The target is the probable serine/threonine-protein kinase YbdM, from Bacillaceae.

Target sequence: MALKLLKKLLFDRPLKNGVILNHQYKIEECLGMGGYGLVYLCTDILAQTPYVLKQLRPTKAKKEKEKVRFQQEIKLLKNIHHPQIPGFIDEFIIDGQAYYVMQFIEGENIEELLFFRKQPFTELMALQLISQLLEIIEYLHDRLIFHSDIRTPNIIINDGRLCLIDFGLAKQLTPEEMEEIKVRKQDDFFDLGETLLFLLYSQYKGKKKKNGTWLEELTLTKEVTLLLKRLLGIEEEYQHTASIREDLNRAIQSVT

Starting nanobody, numbered sequentially along the chain: EVQLVESGGGLVQPGRSLTLSCAASGFTLQHYPTGWYRQAPGKQRELVAAIRGSRTEYADSVKGRFTISRDNAKNSIYLQMNSLRPEDTALYYCALIVLGGGSWYNEDYAYWGQGTQVTVSS

The two are predicted to dock like this:
């Protein structure tokens, strides 16, 4: 643990606050370091606009495979045009290090809202948020793009509006890759169900039950229960987002 | 009835390999998060590896050395353990990880096998 952390601090140090990249982007704050990238809040000093800047970790930048993956992420982001996904702004290379810049999305992620803020979500609010997330998944899957990392830190909520971020594990497939398409569809559907389940637990006030499951702990309509079971793969998996949309609409009606 | 039966443990020398197996009955493995935990003497039980959907997750201490896999036809999961070290010595449990209580990988919501002992010693 300590040696591994020390290596990260010695070799993949974040840019200092105040550094200006590409004569335009002033680093304000390091927002995090993942397995292969560092993410910063920055200000475009020409436009006076906040953006997010992502840097491939210097230790990863030496590996051709990692450079290719980073460029594929940039290419994918350039082709995504959805109001609930951060827009691509810029890319550049400085001293052999690749960077890209994207729209900053204000708000808090679902992990913060659920586990630090303890914000309650009614069943209807949870389903309506899932409807927005499903719309993003519909957009992506129609283009054979699979996010593959839909989880609470990557979903931002601002005043009821949902945004999906962090396409670092996303992949665009060709129609010939039928088996991988099926697998990645199911992964995104599982993540949708897991997100719904966490939101539904936000108002749960019962005591934890030993060996209790969401089926025993939550009181849900049969429509919401079926939606969850199929998303999570407990019952017959969905094959397409259209069937999910149909069941989601029934679930929303069952709670209104 | 949910049942999980581990096998494949034993005594091995450091640097060698071992494969653990877990056969499940009473549920379909592919439909649930499942994985391996271990408990060394005097220590808390810890997650070693898990499968959730098509994706795998590993404890940092075993990344690159251990590989979890699932065989849906045999309703079984496996743990391939390479480059074994004395600190890998533990009782290894197969677990069904049930999504409940609003928390991930909560041991209070897991179904456990009886465990299989792995001892790494020269």
């Amino acid at each position: 643990m300590a040696l591994k952390l020390l290596k990260k601090l010695l070799f993949d140090r974040p840019l200092k606050n105040g550094v200006i990249l590409n004569h335009q982007y002033k680093i304000e704050e390091c927002l995090g370091m993942g397995g292969y990238g560092l993410v910063y809040l920055c200000t475009d000093i020409l436009a006076q606009t906040p953006y997010v800047l992502k840097q491939l970790r210097p230790t990863k930048a030496k590996k051709e495979k990692e450079k290719v993956r980073f460029q594929q992420e940039i290419k994918l982001l350039k082709n995504i045009h959805h109001p609930q996904i951060p827009g691509f702004i810029d890319e550049f290379i400085i001293d052999g290090q690749a960077y890209y810049v994207m729209q900053f999305i204000e708000g808090e992620n679902i992990e913060e809202l659920l586990f630090f803020r303890k914000q309650p979500f009614t069943e209807l609010m949870a389903l309506q948020l899932i409807s927005q997330l499903l719309e993003i998944i519909e957009y992506l899957h129609d283009r054979l793009i699979f996010h593959s990392d839909i989880r609470t830190p990557n979903i931002i909520i601002n005043d009821g509006r949902l945004c999906l971020i962090d396409f670092g594990l996303a992949k665009q497939l060709t129609p010939e890759e039928m088996e991988e398409i099926k697998v990645r569809k199911q992964d995104d559907f599982f993540d949708l169900g897991e997100t719904l389940l966490f939101l539904l637990y936000s108002q749960y006030k019962g005591k934890k039950k030993k060996n209790g499951t969401w089926l025993e702990e939550l009181t849900l309509t049969k429509e919401v229960t079926l939606l969850l079971k199929r998303l999570l793969g407990i019952e017959e998996e969905y094959q397409h987002t259209a069937s999910i949309r149909e069941d989601l609409n029934r679930a929303i009606q069952s709670v209104t | 009835e949910v049942q999980l039966v581990e096998s494949g443990g034993g005594l091995v020398q450091p640097g060698r390999s071992l494969t653990l197996s877990c056969a499940a009955s009473g549920f379909t493995l592919q439909h649930y998060p499942t994985g391996w935990y271990r408990q060394a003497p005097g220590k808390q039980r810890e997650l070693v590896a898990a499968i959730r959907g098509s994706r795998t997750e590993y404890a940092d201490s075993v990344k690159g050395r251990f590989t979890i896999s699932r065989d849906n036809a045999k309703n079984s999961i496996y743990l391939q353990m390479n480059s074994l070290r004395p600190e890998d010595t533990a009782l290894y449990y197969c677990a069904l990880i049930v999504l409940g209580g609003g928390s991930w990988y909560n041991e209070d919501y897991a179904y456990w096998g009886q465990g299989t002992q792995v001892t790494v010693s020269s």

All structures and binding effects described here are computed, not measured.

The first step, R52->W + W104->G, is a predicted regression from the starting baseline. Binder R52, in CDR2, rests against target F190 and forms salt bridges with D191 and E194, while W104, in CDR3, lies against target E194 and F198. The variant cannot be placed reliably, but tryptophan cannot supply arginine's charge and glycine has no side chain to pack, so either mutation could be costly.

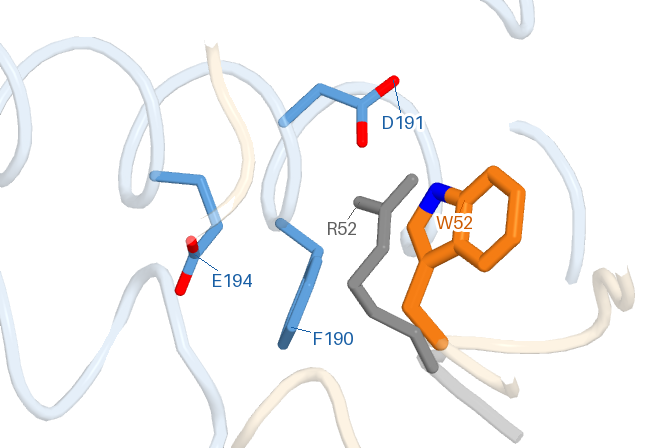
R52->W beside target F190, D191 and E194, with the old side chain gray, the new one orange and target residues blue. These views use one predicted model apiece and draw its polar contacts as dashes; only those that persist from model to model count as bonds in the text.

The predicted effect of G100->R + D108->A is that binding weakens. These CDR3 residues make only glancing contacts, G100 with target Y201 and E217, and D108 with target K210. Such light contacts do not explain the loss, and the variant's binding geometry is uncertain.

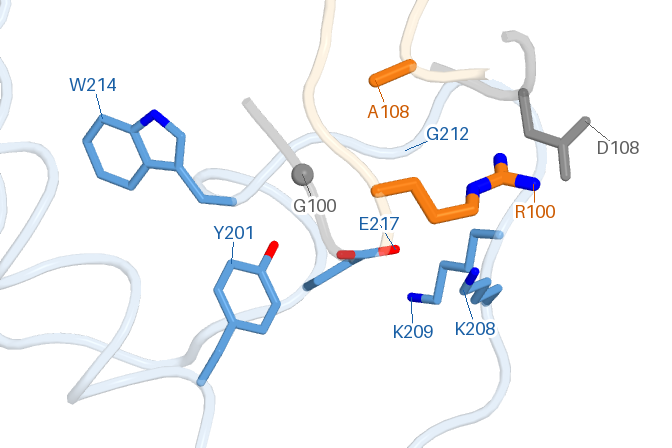
G100->R + D108->A laid onto the earlier pose, near target Y201, K208, W214 and E217.

With H31->V + G53->Y in place, the binder is predicted to underperform the baseline. H31, in CDR1, hydrogen-bonds to the backbone of target G233 and nestles against G233 and I234. G53, in CDR2, just brushes target D187. No dependable pose emerges, though valine's side chain cannot keep the hydrogen bond and tyrosine may suit its acidic neighbor poorly.

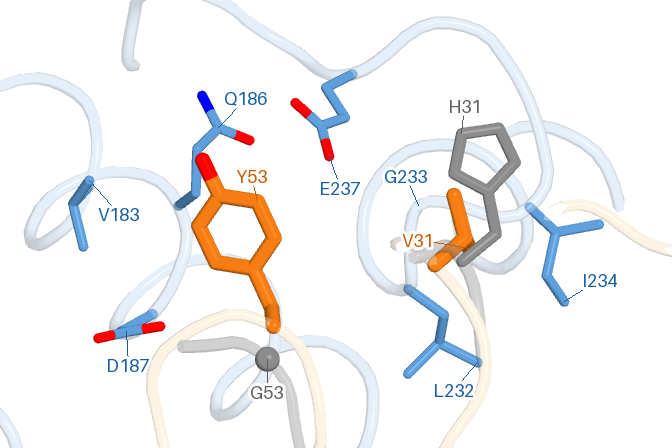
H31->V + G53->Y laid onto the earlier pose, near target D187, G233, I234 and E237.

L99->S + G102->D, when placed in the baseline, shifts predicted binding unfavorably. In CDR3, L99 makes a hydrophobic contact with target L197, and G102 grazes target F115, F198 and Y201. The new contacts are unknown, but shrinking a nonpolar side chain and putting a carboxylate beside aromatic rings are both plausible penalties.

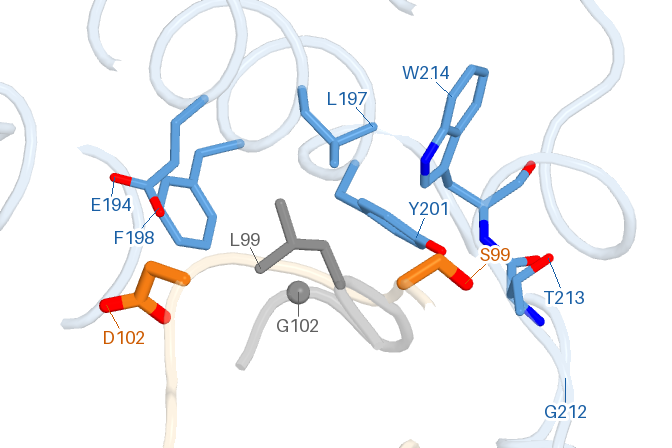
L99->S + G102->D laid onto the earlier pose, near target E194, L197, F198 and Y201.

For R52->T + G102->N, the computed verdict is a large loss. Threonine is too short and lacks the charge to reproduce binder R52's salt bridges with target D191 and E194. Asparagine brings a polar group toward the target's aromatic patch and restricts a flexible backbone. Either could matter, and there is no reliable pose to consult.

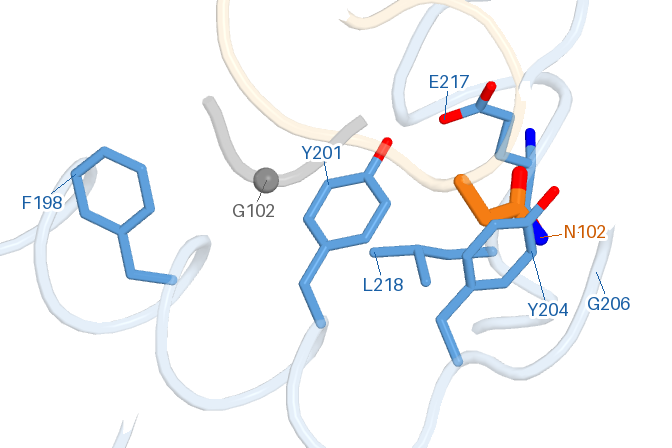
G102->N laid onto the earlier pose, near target F198, Y201, Y204 and E217.

If G53->R + V98->L is engineered into the binder, the target is expected to find it a far tighter partner. Where glycine only skimmed target D187, R53 lies against target F190 and forms a salt bridge with E237. Binder R55 also gains a hydrogen bond to the backbone of target D187. In CDR3, L98 exchanges valine's packing against target T213 for faint contacts with G212 and W214. Arginine, offering both a nonpolar stem and a charged tip, looks the likelier contributor, although the mutations are not tested separately. Both enter the baseline.

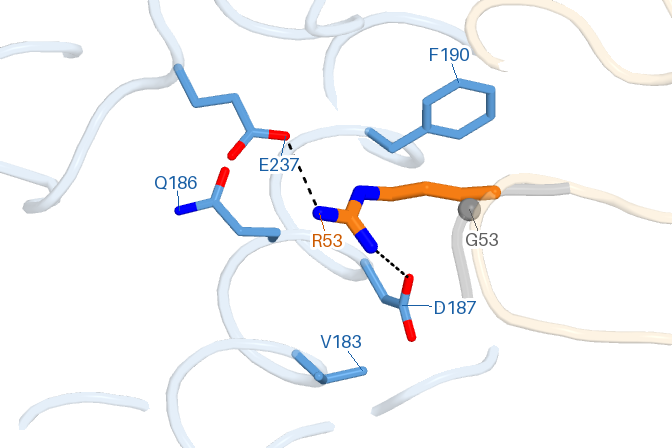
G53->R among target V183, Q186, D187, F190 and E237.

The next step, S54->A + G101->F, is a steep predicted regression. Alanine removes the CDR2 hydroxyl that hydrogen-bonds to target D187, and binder R55 loses its salt bridge and backbone hydrogen bond to the same aspartate. F101, in CDR3, finds no lasting partner. New hydrogen bonds from binder G100 to target E194 and from binder W104 to target E111 apparently cannot repay the damage around D187.

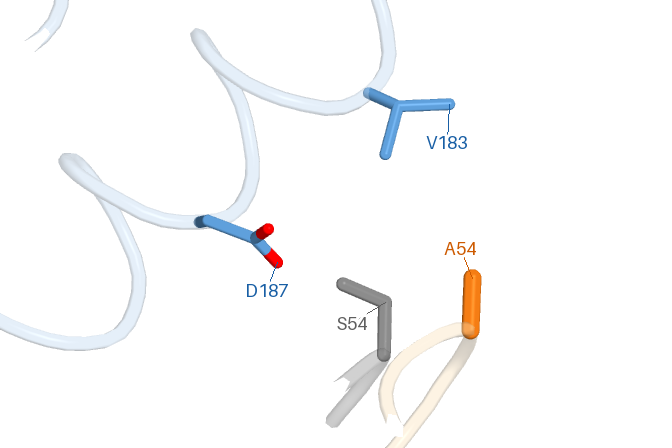
S54->A beside target V183 and D187.

The expected effect of T28->I + Y105->S + A110->V is that binding weakens greatly. Neither T28 in CDR1 nor the two CDR3 residues touch the target steadily, and the variant has no trustworthy pose. Contacts leave this result unexplained, though altered loop shape is one possibility.

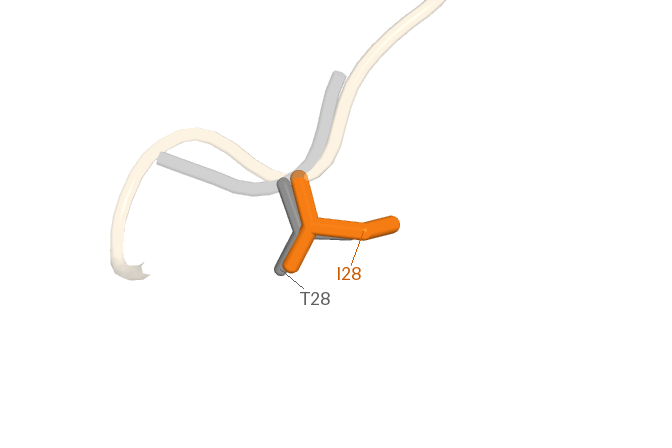
T28->I laid onto the earlier pose, with no target residue close enough to draw.

With N106->L + Y111->E in CDR3, the binder roughly matches the baseline in predicted binding. Position 106 has no steady contact before or after, and E111 keeps a light touch on target K210 while losing that on N211. The pose shifts so that binder V2 meets target N211 and E216, while binder L99 leaves target L197. These changes may cancel, and neither mutation is kept.

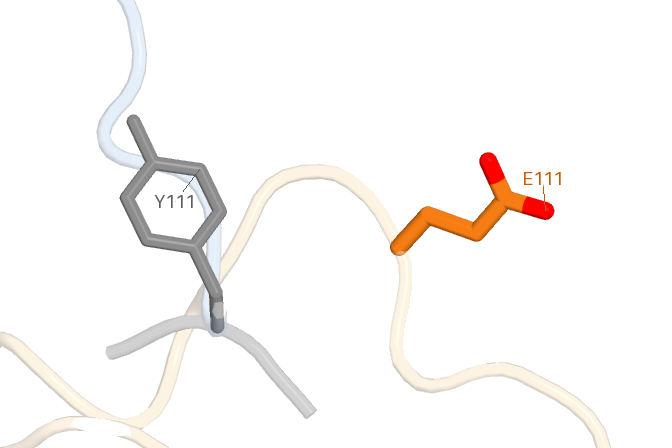
Y111->E with the old binder laid onto the new pose and no target residue close enough to draw.

R55->Y + G101->V, when placed in the baseline, shifts modelled binding sharply for the worse. R55, in CDR2, forms salt bridges with target D187 and D191 and hydrogen bonds to the backbones of S148 and D187, whereas binder G101 has no steady contact. The variant's placement is uncertain, but a neutral tyrosine could hardly sustain that network. Valine may also constrain CDR3.

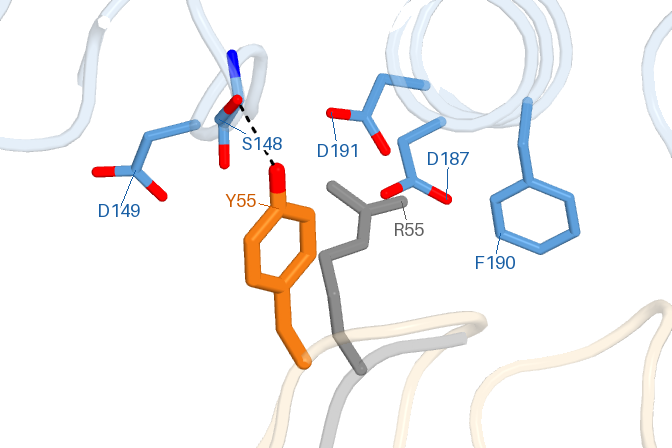
R55->Y among target S148, D149, D187, F190 and D191.

For H31->S + W104->D, the computed verdict is a heavy loss. Serine is probably too short to preserve histidine's hold on target G233 and I234. Binder W104 has no steady target contact in this baseline, but it may support its loop, and aspartate may be unwelcome near an acidic surface. No reliable pose is available to check either idea.

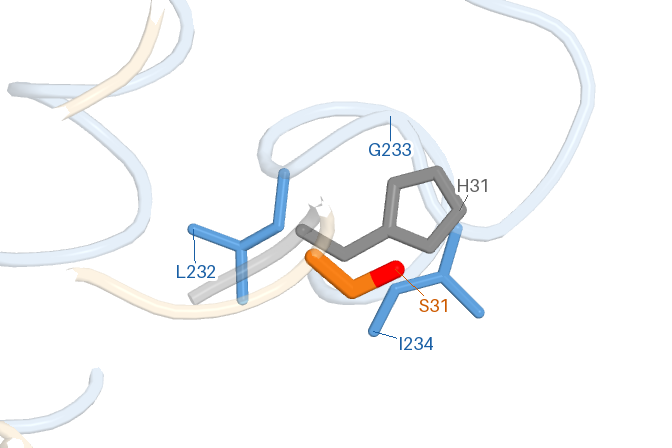
H31->S laid onto the earlier pose, beside target L232, G233 and I234.

If F27->T + S54->D is introduced, the target is expected to find the binder a far looser partner. Binder position 54 trades its hydrogen bond to target D187 for a salt bridge with R184, and position 27, in CDR1, loses a slight contact with target T213. In the shifted pose, binder H31 gives up its G233 hydrogen bond and I234 packing for target Q186 and F190, while binder R52 comes off F190. One new salt bridge seems poor compensation for this rearrangement.

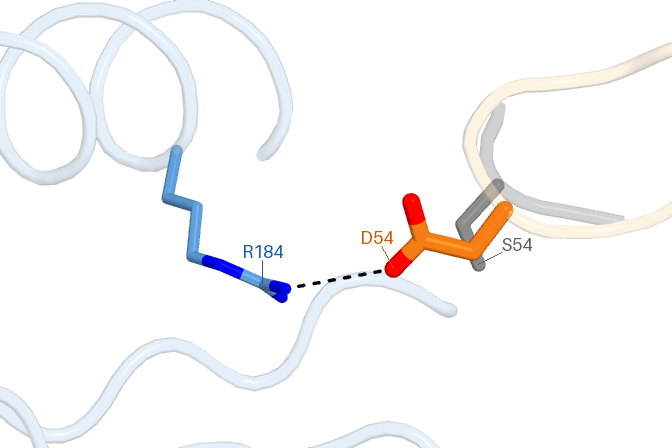
S54->D beside target R184, with the old binder laid onto the new pose.

The step H31->Y + S54->N is a marked predicted regression. Both new side chains can form hydrogen bonds, but both are larger than those they replace. The variant cannot be placed with confidence, which may mean that the bonds to target G233 and D187 depend on reach and geometry as well as polarity.

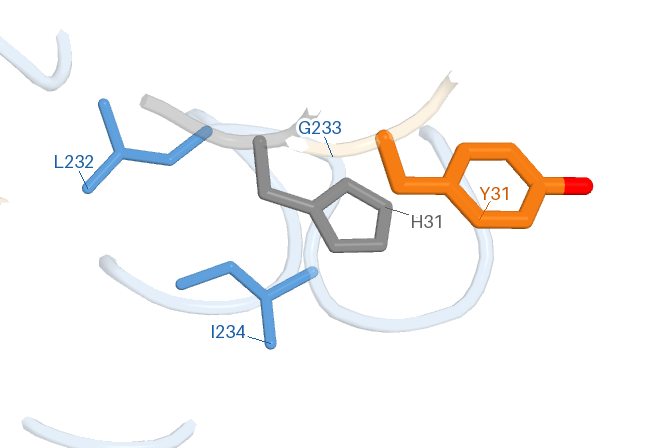
H31->Y beside target L232, G233 and I234.

The predicted effect of L98->P + G101->S is that binding strengthens. The new residues touch the target only lightly, P98 at K208 instead of G212 and W214, and S101 at F198. Their neighbors change more as the pose shifts: binder L99 moves from target L197 onto F190 and W214, and the backbone of binder G100 hydrogen-bonds to target E194, which loses its salt bridge with binder R52. The benefit may thus come from reshaping CDR3. Both mutations are carried forward.

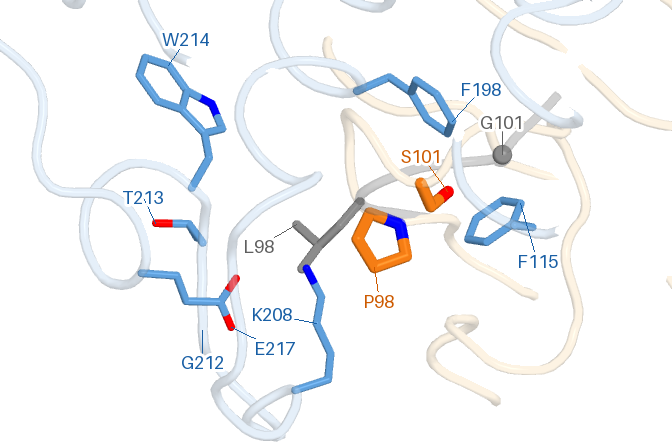
L98->P + G101->S near target F198, K208, G212 and W214.

With Y32->D + R52->T in place, the binder is predicted to fall far below the baseline. Y32, in CDR1, only grazes target T213, while binder R52 still pairs with target D191. The variant has no dependable pose, but removing a positive charge and adding a negative one would both be expected to suit this acidic site poorly.

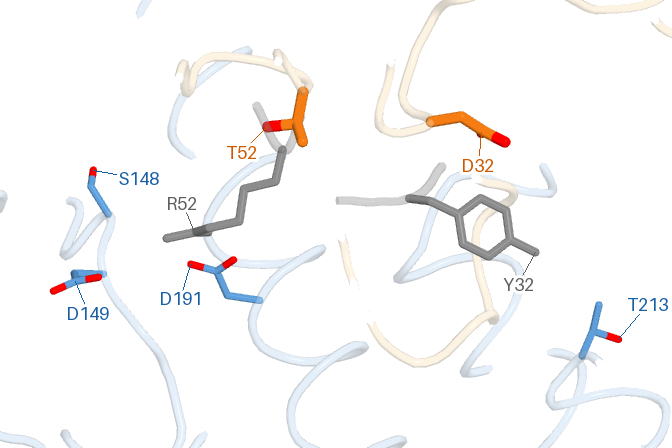
Y32->D + R52->T near target S148, D149, D191 and T213.

Q30->I + P33->H + A110->L, when placed in the baseline, shifts predicted binding favorably. In CDR1, I30 makes a hydrophobic contact with target I234, where glutamine had no steady partner. H33 presses against target F190 and E194, which proline scarcely reached, and hydrogen-bonds to E194. Position 110, in CDR3, remains without steady contact. The pose adjusts, bringing binder G26 and F27 to target N211 and drawing binder L99 off target E194 and W214. A better-engaged CDR1 is the probable explanation, though no single mutation can be credited. All three join the baseline.

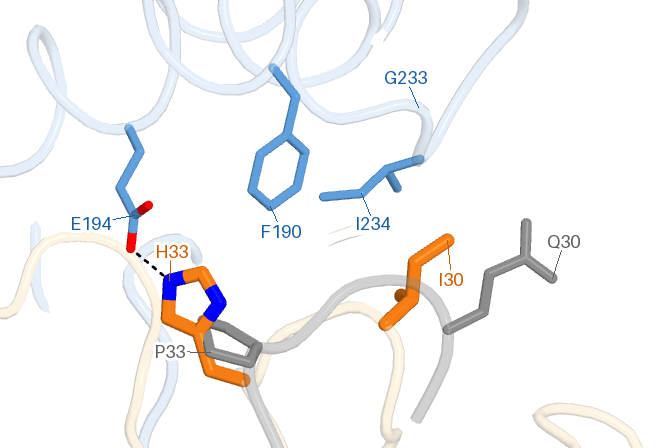
Q30->I + P33->H beside target F190, E194, G233 and I234.

For R55->Q + L99->F, the computed verdict is a large loss. Glutamine retains the hydrogen bond to the backbone of target S148 but forfeits the salt bridges with D187 and D191. F99 meets target F190 and L232 just as leucine does, while binder S103 loses a backbone hydrogen bond to target E111. The missing charge is the most evident suspect, although phenylalanine's bulk may contribute.

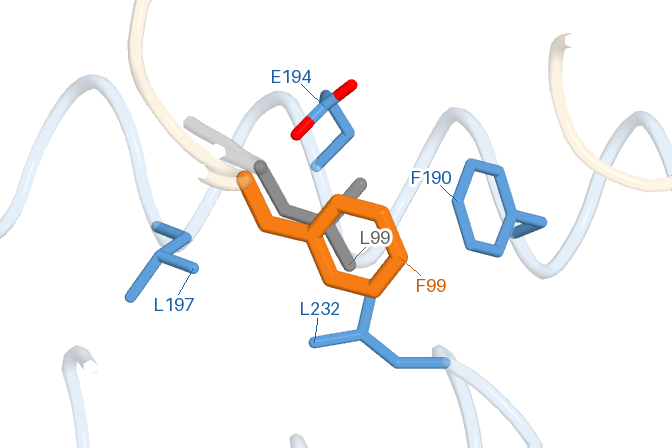
L99->F among target F190, E194, L197 and L232.

The best design therefore carries Q30->I + P33->H + G53->R + V98->P + G101->S + A110->L. It is predicted to bind far better than the starting nanobody, and its interface is modelled with confidence.

Final sequence: EVQLVESGGGLVQPGRSLTLSCAASGFTLIHYHTGWYRQAPGKQRELVAAIRRSRTEYADSVKGRFTISRDNAKNSIYLQMNSLRPEDTALYYCALIPLGSGSWYNEDYLYWGQGTQVTVSS

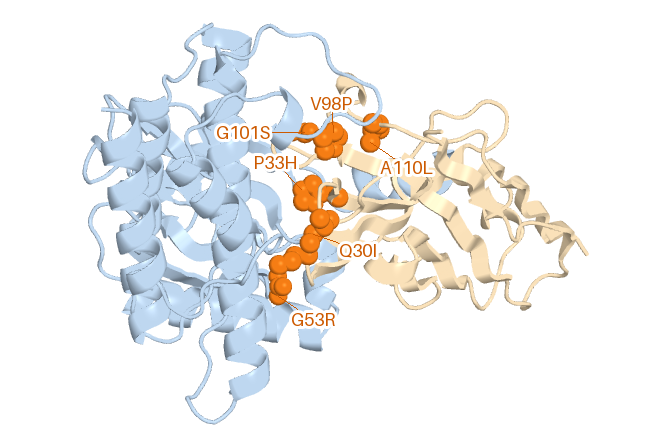
The final complex, with the target pale blue, the binder pale orange and side chains that differ from the start as orange spheres.

The predictions favor, above all, a positively charged CDR2 facing the target's acidic residues. Binder R52 pairs with target D149 and D191, binder R53 with target D187 and E237, and binder R55 with target D187 and D191. Between these arginines, a small hydroxyl at position 54 supplies a further bond to target D187.

Around that core, the favored binder covers target F190 with the stem of R53, a leucine at 99 and a histidine at 33 that also hydrogen-bonds to target E194. A nonpolar side chain at 30 and histidine at 31 meet target I234. In CDR3, proline at 98 with serine at 101 suits a pose in which the G100 backbone reaches target E194.

The predictions argue against removing the CDR2 arginines, replacing binder H31 or S54, or putting aspartate or asparagine at binder position 102 beside the target's aromatic patch. Because every mutation is tested in company, these preferences are inferences, firmest where different combinations at one position point the same way.